# Editing a minibinder for AdhR

The target is AdhR, a bacterial helix-turn-helix transcriptional regulator.

Target sequence: MTIKEVSERFDLSADTLRYYERIGLIPRVPRNKSGVRDYDEESCQWVQLIKCMRKAGVQIEALIEYVALYRQGDDTVDARRDILAEQRNRLIERMEDMQAALERLNGKIERYDQGLMRSSSGQ

Starting binder, 89 residues: QSLYARLRIRYRVLGEIIQKYIRAARRRKVRREAQREGREPDVEISEDDADAIGFTEEQSLEEDRKQRPIPQNLIRMYARVGRMIRALQ

In silico complex, binder last:
Amino acid sequence: MTIKEVSERFDLSADTLRYYERIGLIPRVPRNKSGVRDYDEESCQWVQLIKCMRKAGVQIEALIEYVALYRQGDDTVDARRDILAEQRNRLIERMEDMQAALERLNGKIERYDQGLMRSSSGQ
Amino acid sequence: QSLYARLRIRYRVLGEIIQKYIRAARRRKVRREAQREGREPDVEISEDDADAIGFTEEQSLEEDRKQRPIPQNLIRMYARVGRMIRALQ
């Protein structure tokens, strides 16, 4: 697939895709005989994974470390797992913070509904 | 693989990534100075150096720019892993 096709498929600009490769967020994309990027199935799987992880708020530097370890082979499998576990724990903490914020928001809305109902109905 | 062995691998790899950024920044500085003086840069950009990215890439997405600079966060991660290794000794 060309970079334009990948850009349309994953809703990422071509500049973003080049940036991801440049900073080591995805492995090097194969080039064809003309020297043009030719995204294979593995490259597209990496783009999808990185897009999902970034959208979830996984740290960009953790993903750069993860990709670098992946490229070194099977000796790094346990170390790669440790990185993902650290990011999972960060995500759990953020979800707990979001849950607490939601509960506070719901409580404030409930008070307005009680007060608004009394104010608007005159009951 | 023991926790110590896993942390040592990460420490080495993080150090290599950080050095890649430092080299790229150094080469960009040499290039900018030569350009200001109207000279050809005396430094070739290797494929590794061309792939290294500092926060000086102006075409980065605004979301990525609002995050802390990648080199600073990498250094912070490196220091954390180093502390974990020392805590096991």
């Amino acid at each position: 697939m060309t970079i334009k096709e990948v850009s349309e498929r994953f809703d990422l600009s071509a500049d973003t895709l080049r940036y991801y490769e440049r900073i080591g967020l995805i492995p090097r994309v194969p080039r064809n005989k003309s020297g043009v990027r030719d995204y294979d199935e593995e490259s597209c799987q990496w783009v999808q994974l990185i897009k999902c992880m970034r959208k979830a708020g996984v740290q960009i530097e953790a993903l750069i470390e993860y990709v670098a370890l992946y490229r070194q082979g099977d000796d790094t499998v346990d170390a790669r797992r440790d990185i993902l576990a650290e990011q999972r724990n960060r995500l759990i903490e953020r979800m707990e913070d979001m849950q607490a914020a939601l509960e506070r928001l719901n409580g404030k809305i409930e008070r307005y509904d009680q007060g608004l109902m009394r104010s608007s109905s005159g009951q | 693989q023991s926790l110590y062995a896993r942390l040592r691998i990460r420490y080495r790899v993080l150090g290599e990534i950080i050095q890649k950024y430092i080299r790229a920044a150094r080469r960009r500085k040499v290039r900018r100075e030569a350009q200001r003086e109207g000279r050809e840069p005396d430094v070739e950009i290797s494929e590794d150096d061309a792939d290294a990215i500092g926060f000086t890439e102006e075409q980065s997405l605004e979301e990525d720019r609002k995050q802390r600079p990648i080199p600073q966060n990498l250094i912070r991660m490196y220091a954390r892993v180093g502390r974990m290794i020392r805590a096991l000794q």

The site lies mostly on target helices, with nonpolar I60, I64, A68, L69, A79 and I83 among acidic E61, E65, D82 and E86. Target R22 and I23 are nearby. All complexes here are modelled, and all binding outcomes are predicted rather than measured.

Every edit is to the binder. Each design is made from, and compared with, the parent sequence, meaning the best so far.

## Design 1

Problem: What does R10->Q + A52->W + M77->H do?

Solution: Computed binding falls sharply, and the model cannot place the binder reliably. In the parent sequence, binder R10 on helix 1 forms salt bridges with target E65 and E86, which neutral glutamine cannot do. That is a plausible cause, though the edits also replace binder M77, which lies against target E61, and add bulk near target R22.

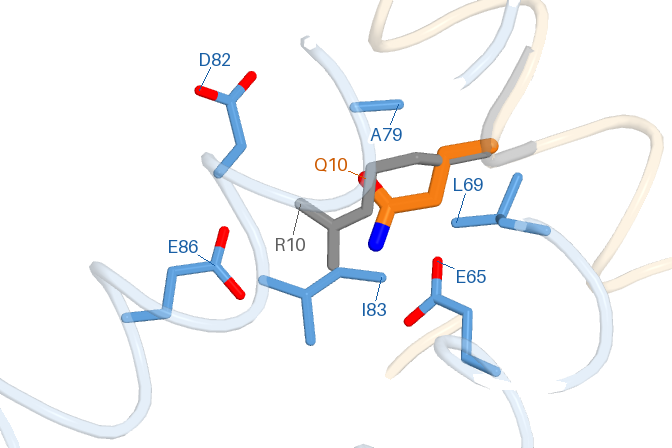
R10->Q is overlaid on the parent pose near target E65 and E86, with the old side chain gray, the new one orange and target residues blue. The close-ups each come from a single predicted structure, whose polar contacts are dashed; some don't hold up in repeat predictions, and the text doesn't count them.

## Design 2

Problem: How does I9->S + A50->E + P69->K fare?

Solution: It is much less likely to bind, by the model, and has no dependable pose. Binder I9 only grazes target L69, D75 and T76, and the other replaced residues are similarly peripheral, so the contacts do not explain the drop.

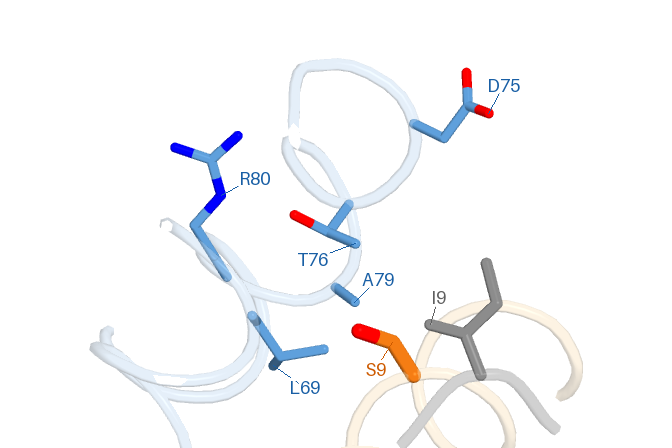
I9->S is overlaid on the parent pose near target L69, D75 and T76.

## Design 3

Problem: What follows from I53->E + N73->R + L74->F?

Solution: Computed binding holds about level, so the parent sequence stays. On binder helix 3, R73 trades asparagine's hydrogen bond to target E61 for a salt bridge, and the larger F74 also reaches target I64. The pose shifts and binder I17 loses its packing on target I64, perhaps offsetting the gains.

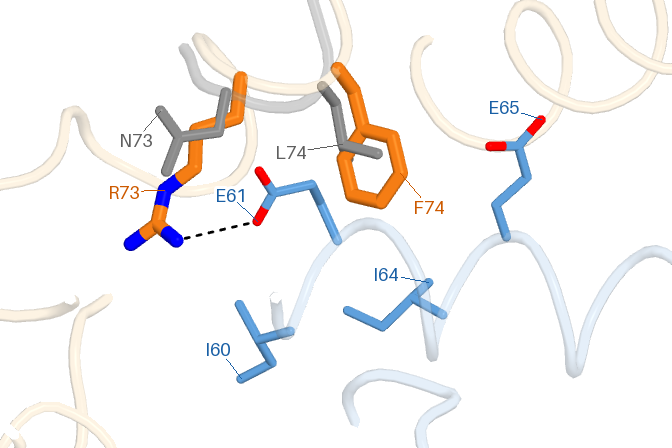
N73->R + L74->F is shown with target E61 and I64.

## Design 4

Problem: Does D48->E + I53->V + Q67->P change the prediction?

Solution: Computed binding is essentially unchanged, and the edits are not kept. Binder positions 53 and 67 give up faint contacts, while E48 brushes target R22. In a shifted pose, binder D51 gains a salt bridge to that arginine, without a net benefit.

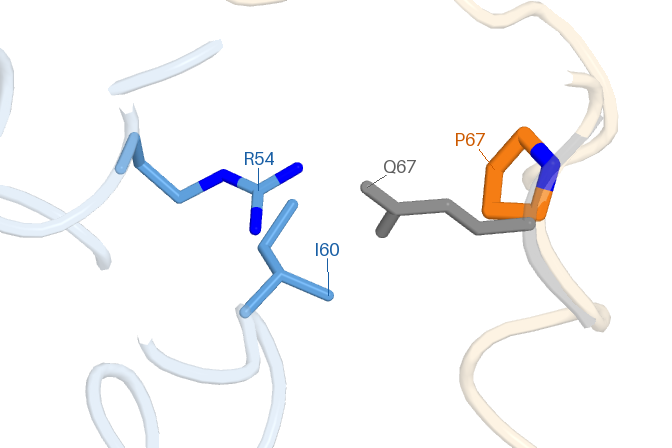
Q67->P is shown with target R54 and I60.

## Design 5

Problem: What happens with V13->Y + Y21->A + L61->Q?

Solution: Computed binding drops steeply, leaving the pose uncertain. Binder V13 nestles against target A68, L69 and Q72, where tyrosine may be too large. Removing the ring of binder Y21, at the edge of target I23 and I64, could also contribute.

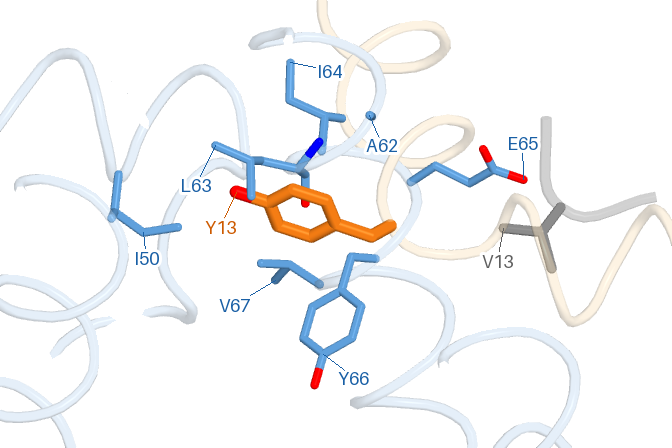
V13->Y is overlaid on the parent pose near target I64, E65 and Y66.

## Design 6

Problem: What is the effect of R6->K + I53->V + Q67->R?

Solution: Computed binding goes down. On binder helix 1, K6 keeps the salt bridge to target D82 but loses arginine's packing on target A79, hinting that shape matters alongside charge. Binder V53 and R67 make no lasting target contact, though their effects cannot be separated out.

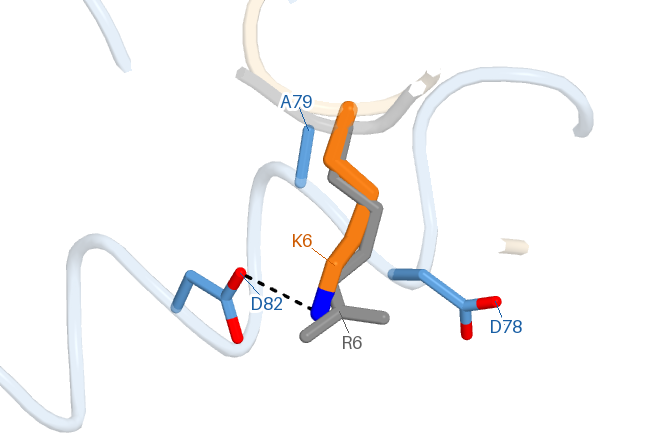
R6->K is shown with target D78, A79 and D82.

## Design 7

Problem: Where does R6->K + L14->S + R68->K lead?

Solution: The model rates binding far less likely and settles on no clear pose. Binder L14 rests against target E65, and small, polar serine would offer less surface there. This may compound the lysine edit shared with design 6.

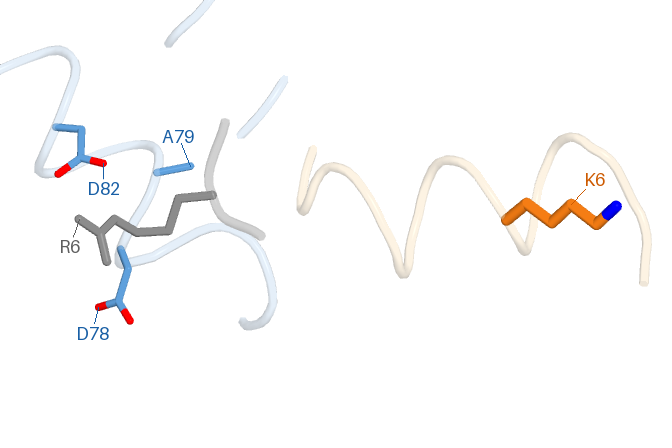
R6->K is overlaid on the parent pose near target D78, A79 and D82.

## Design 8

Problem: What does D64->F + I70->Y + N73->K bring?

Solution: This design is less likely to bind, by the model. Binder I70 packs against target I60, whereas tyrosine lies against target I23 and I64 instead. Binder K73 still touches target E61, but with neither a hydrogen bond nor a salt bridge. Either loss on helix 3 could matter.

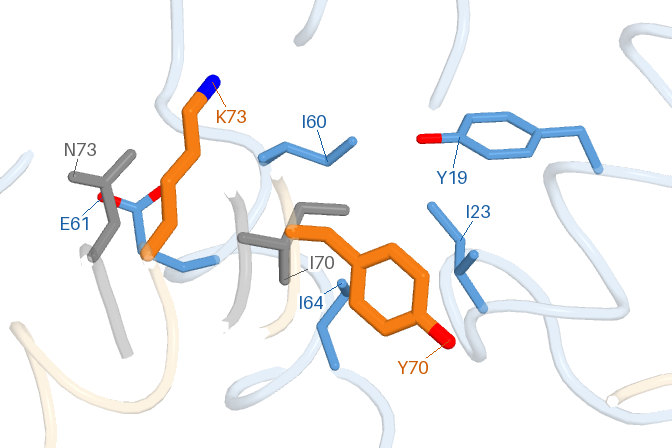
I70->Y + N73->K is shown with target I23, I60, E61 and I64.

## Design 9

Problem: How does the model judge R10->H + Y21->W + L61->P?

Solution: Computed binding plunges, with no trustworthy pose. Histidine is shorter than arginine and mostly neutral, so binder position 10 probably cannot bridge target E65 and E86. Proline may also disrupt binder helix 3.

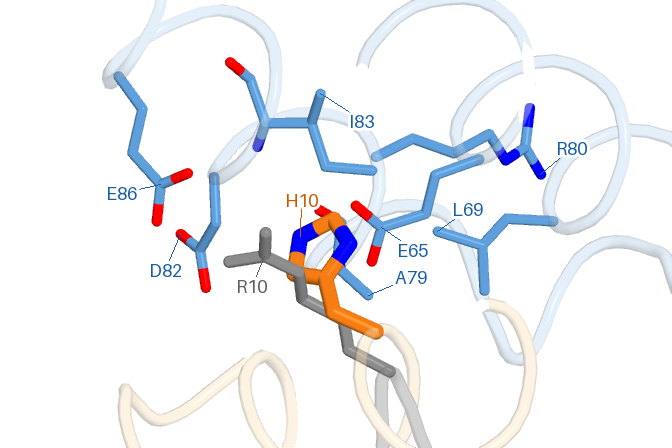
R10->H is overlaid on the parent pose near target E65, I83 and E86.

## Design 10

Problem: What comes of Q1->M + R10->Y + A50->N?

Solution: Binding becomes much less likely in the model, and the pose is unresolved. Tyrosine might cover target A79 and I83 as binder R10 does, but offers the neighboring glutamates no positive charge. Methionine also lacks the polar side chain of binder Q1, which hydrogen-bonds to the backbone of target D75.

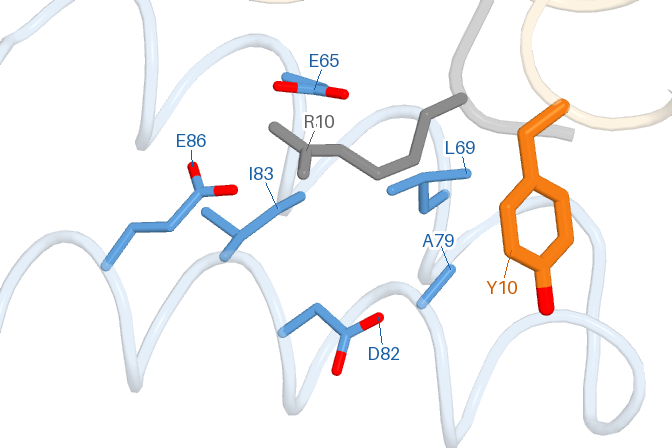
R10->Y is overlaid on the parent pose near target E65, A79, I83 and E86.

## Design 11

Problem: What does R6->Y + I17->Y + E57->R do?

Solution: Computed binding goes far down, and no convincing complex emerges. Tyrosine at binder position 6 cannot form the salt bridge to target D82. At position 17, its ring may crowd target I64 and A68, where isoleucine fits.

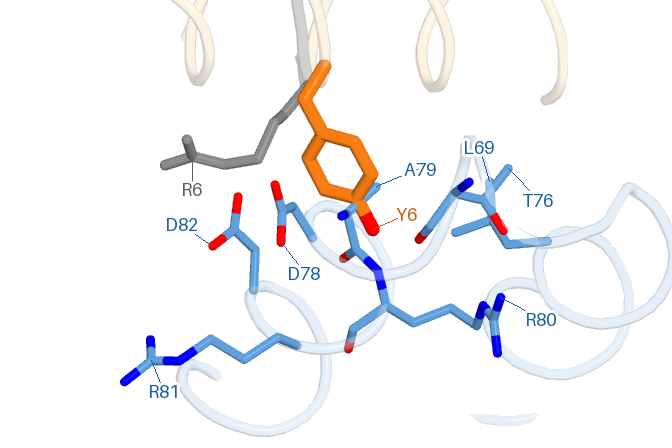
R6->Y is overlaid on the parent pose near target D78, A79 and D82.

## Design 12

Problem: How does I9->L + V13->I + N73->Y perform?

Solution: Computed binding declines sharply. Binder L9 gains packing on target L69 and T76, and Y73 spreads over target Q59, E61 and A62 but loses the hydrogen bond. The pose shifts, removing the packing of binder R6 on target D82, R10 on target I83, I13 on target A68 and I70 on target I60. The new contacts appear to displace more useful ones.

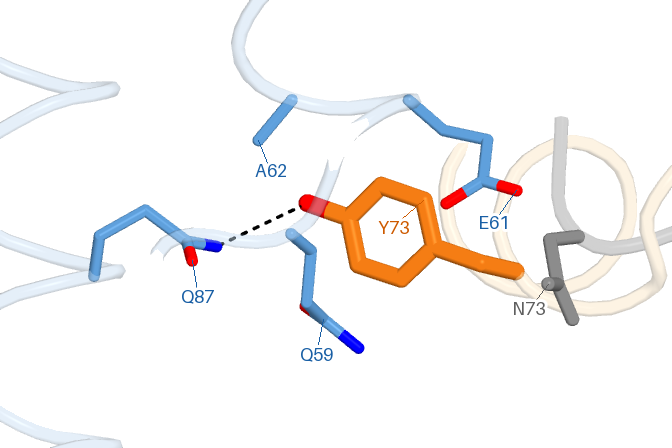
N73->Y is shown with target Q59, E61 and A62.

## Design 13

Problem: What happens with L14->R + A50->L + Q67->F?

Solution: The model finds binding far less likely and gives no reliable pose. Binder R14 might be expected to pair with target E65, which leucine packs against. Yet serine here also accompanied a large drop, suggesting that nonpolar packing matters. The peripheral edits at binder positions 50 and 67 may contribute too.

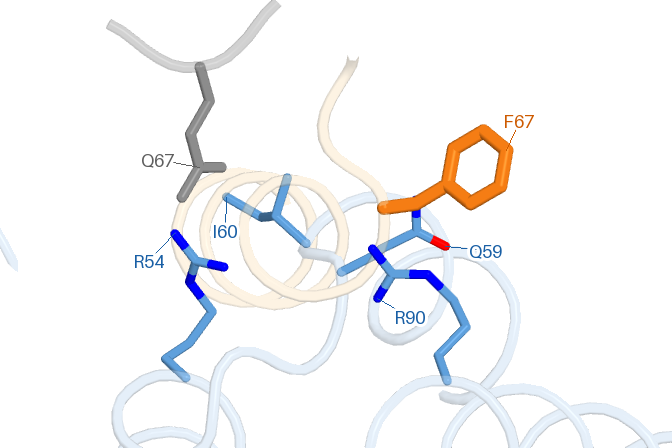
Q67->F is overlaid on the parent pose near target R54, Q59 and I60.

## Design 14

Problem: What follows from D48->N + A50->E + Q67->R?

Solution: Computed binding goes up, and this becomes the parent sequence. Binder R67 on helix 3 forms a salt bridge with target E61, and binder E16 gains a hydrogen bond to target Q72. Binder N48 skims target R22, while E50 has no stable contact. A50->E and Q67->R each appeared in a poorer design earlier, so the credit belongs to the combination.

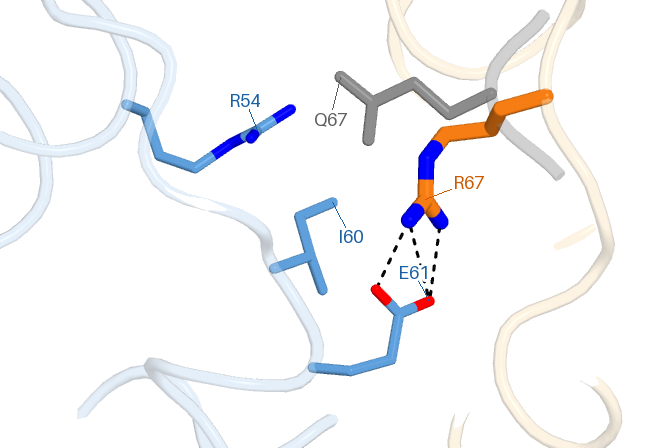
Q67->R is shown with target R54, I60 and E61.

## Design 15

Problem: What is the effect of I45->V + P71->L + Y78->R?

Solution: Computed binding rises sharply, making this the new parent sequence. None of these positions holds a target contact before or after, so the effect is presumably indirect, through the binder's shape. Binder Y21 now packs on target I23 and hydrogen-bonds to its backbone, and binder E47 gains a backbone hydrogen bond with target R28. Binder R67 loses its salt bridge to target E61.

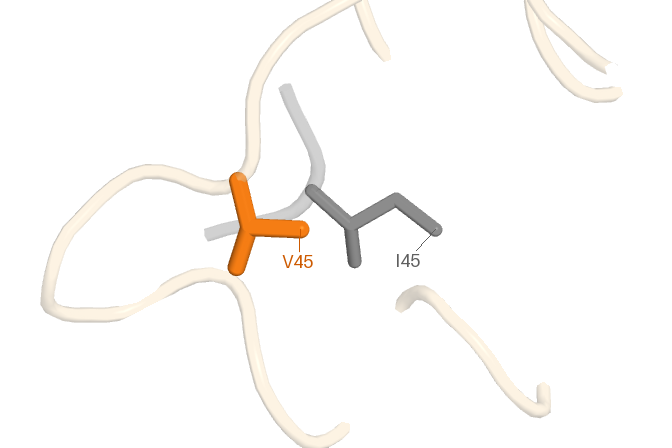
I45->V is shown with the old binder overlaid on the new pose and no target residue close enough to draw.

## Design 16

Problem: How does R10->Q + E50->R + L74->R fare?

Solution: Computed binding falls a long way, and the pose becomes doubtful. In the parent sequence, E50 on binder helix 2 now forms salt bridges with target loop residues R28 and R31, which should repel arginine. The edits also remove binder R10's charge and L74's nonpolar contact with target E61.

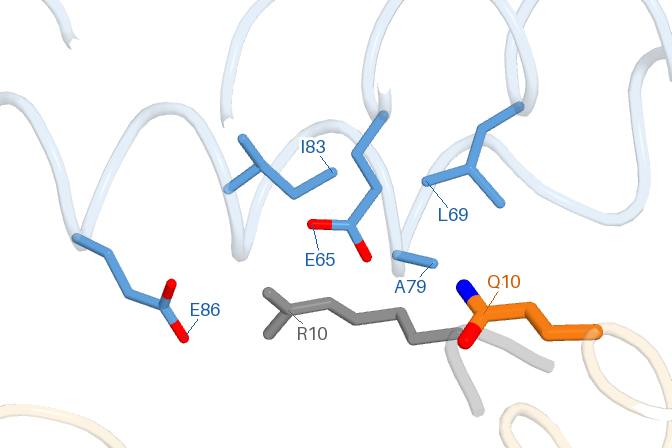
R10->Q is overlaid on the parent pose near target E65 and E86.

## Design 17

Problem: Where does R6->E + I9->E + E50->D lead?

Solution: This design is far less likely to bind, by the model, which cannot position it with confidence. Binder E6 and E9 would bring negative charge near target D82 and D75. Binder D50 keeps its charge but may be too short for target R28 and R31.

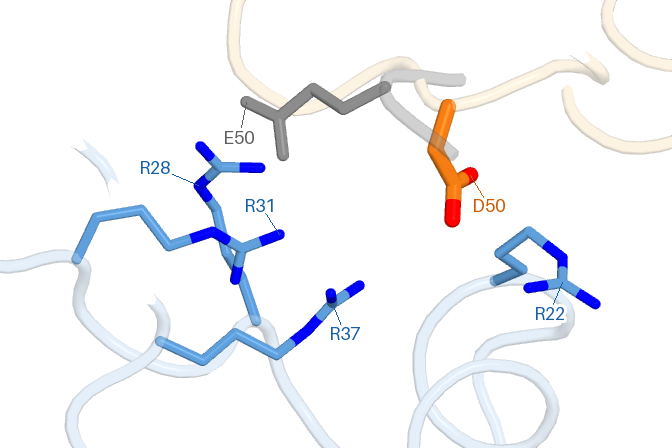
E50->D is overlaid on the parent pose near target R22, R28, R31 and R37.

## Design 18

Problem: What does R10->H + R12->H + D51->A do?

Solution: Computed binding drops heavily, with no settled pose. Besides replacing binder R10, the edits shorten R12, which hydrogen-bonds to target Q72, and remove the acid of binder D51, which pairs with target R22 and R37. Any of these losses could be responsible.

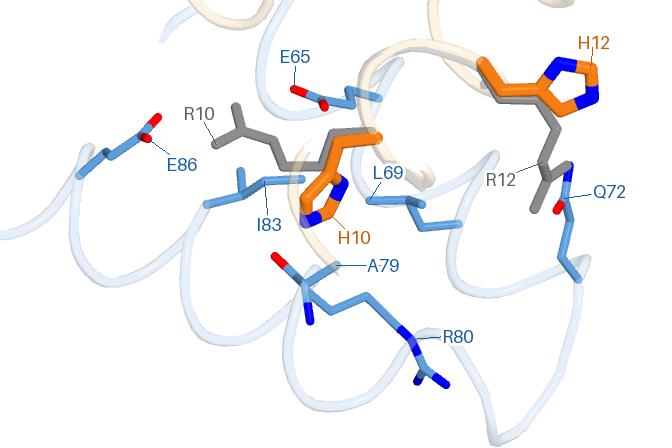
R10->H + R12->H is overlaid on the parent pose near target E65, Q72 and E86.

## What the predictions favor

Design 15 is the best overall, with computed binding far above the start and a confidently modelled interface. It carries I45->V + D48->N + A50->E + Q67->R + P71->L + Y78->R.

Final binder: QSLYARLRIRYRVLGEIIQKYIRAARRRKVRREAQREGREPDVEVSENDEDAIGFTEEQSLEEDRKRRPILQNLIRMRARVGRMIRALQ

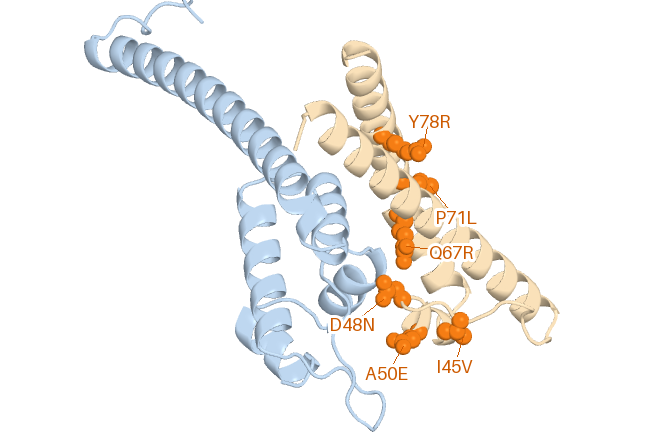
The whole final complex shows the target in pale blue, the binder in pale orange and side chains that differ from the start as orange spheres.

Because edits come in groups, each position's role is an inference. On binder helix 1, the predictions favor arginines at 6 and 10, facing target D82, E65 and E86. Compact nonpolar V13, L14 and I17 pack alongside, while R12 and E16 hydrogen-bond to target Q72 and Y21 meets target I23.

On binder helix 3, they favor nonpolar I70 against target I60, L74 and M77 against target E61, and a polar partner for that glutamate at 73. Binder R80 pairs with target E86. Toward target R22, R28, R31 and R37, they favor acidic binder E50, D51 and E63.

The predictions argue against replacing binder R6 or R10, putting tyrosine at 13, 17, 70 or 73, making 14 polar, or removing the acids at 50 and 51.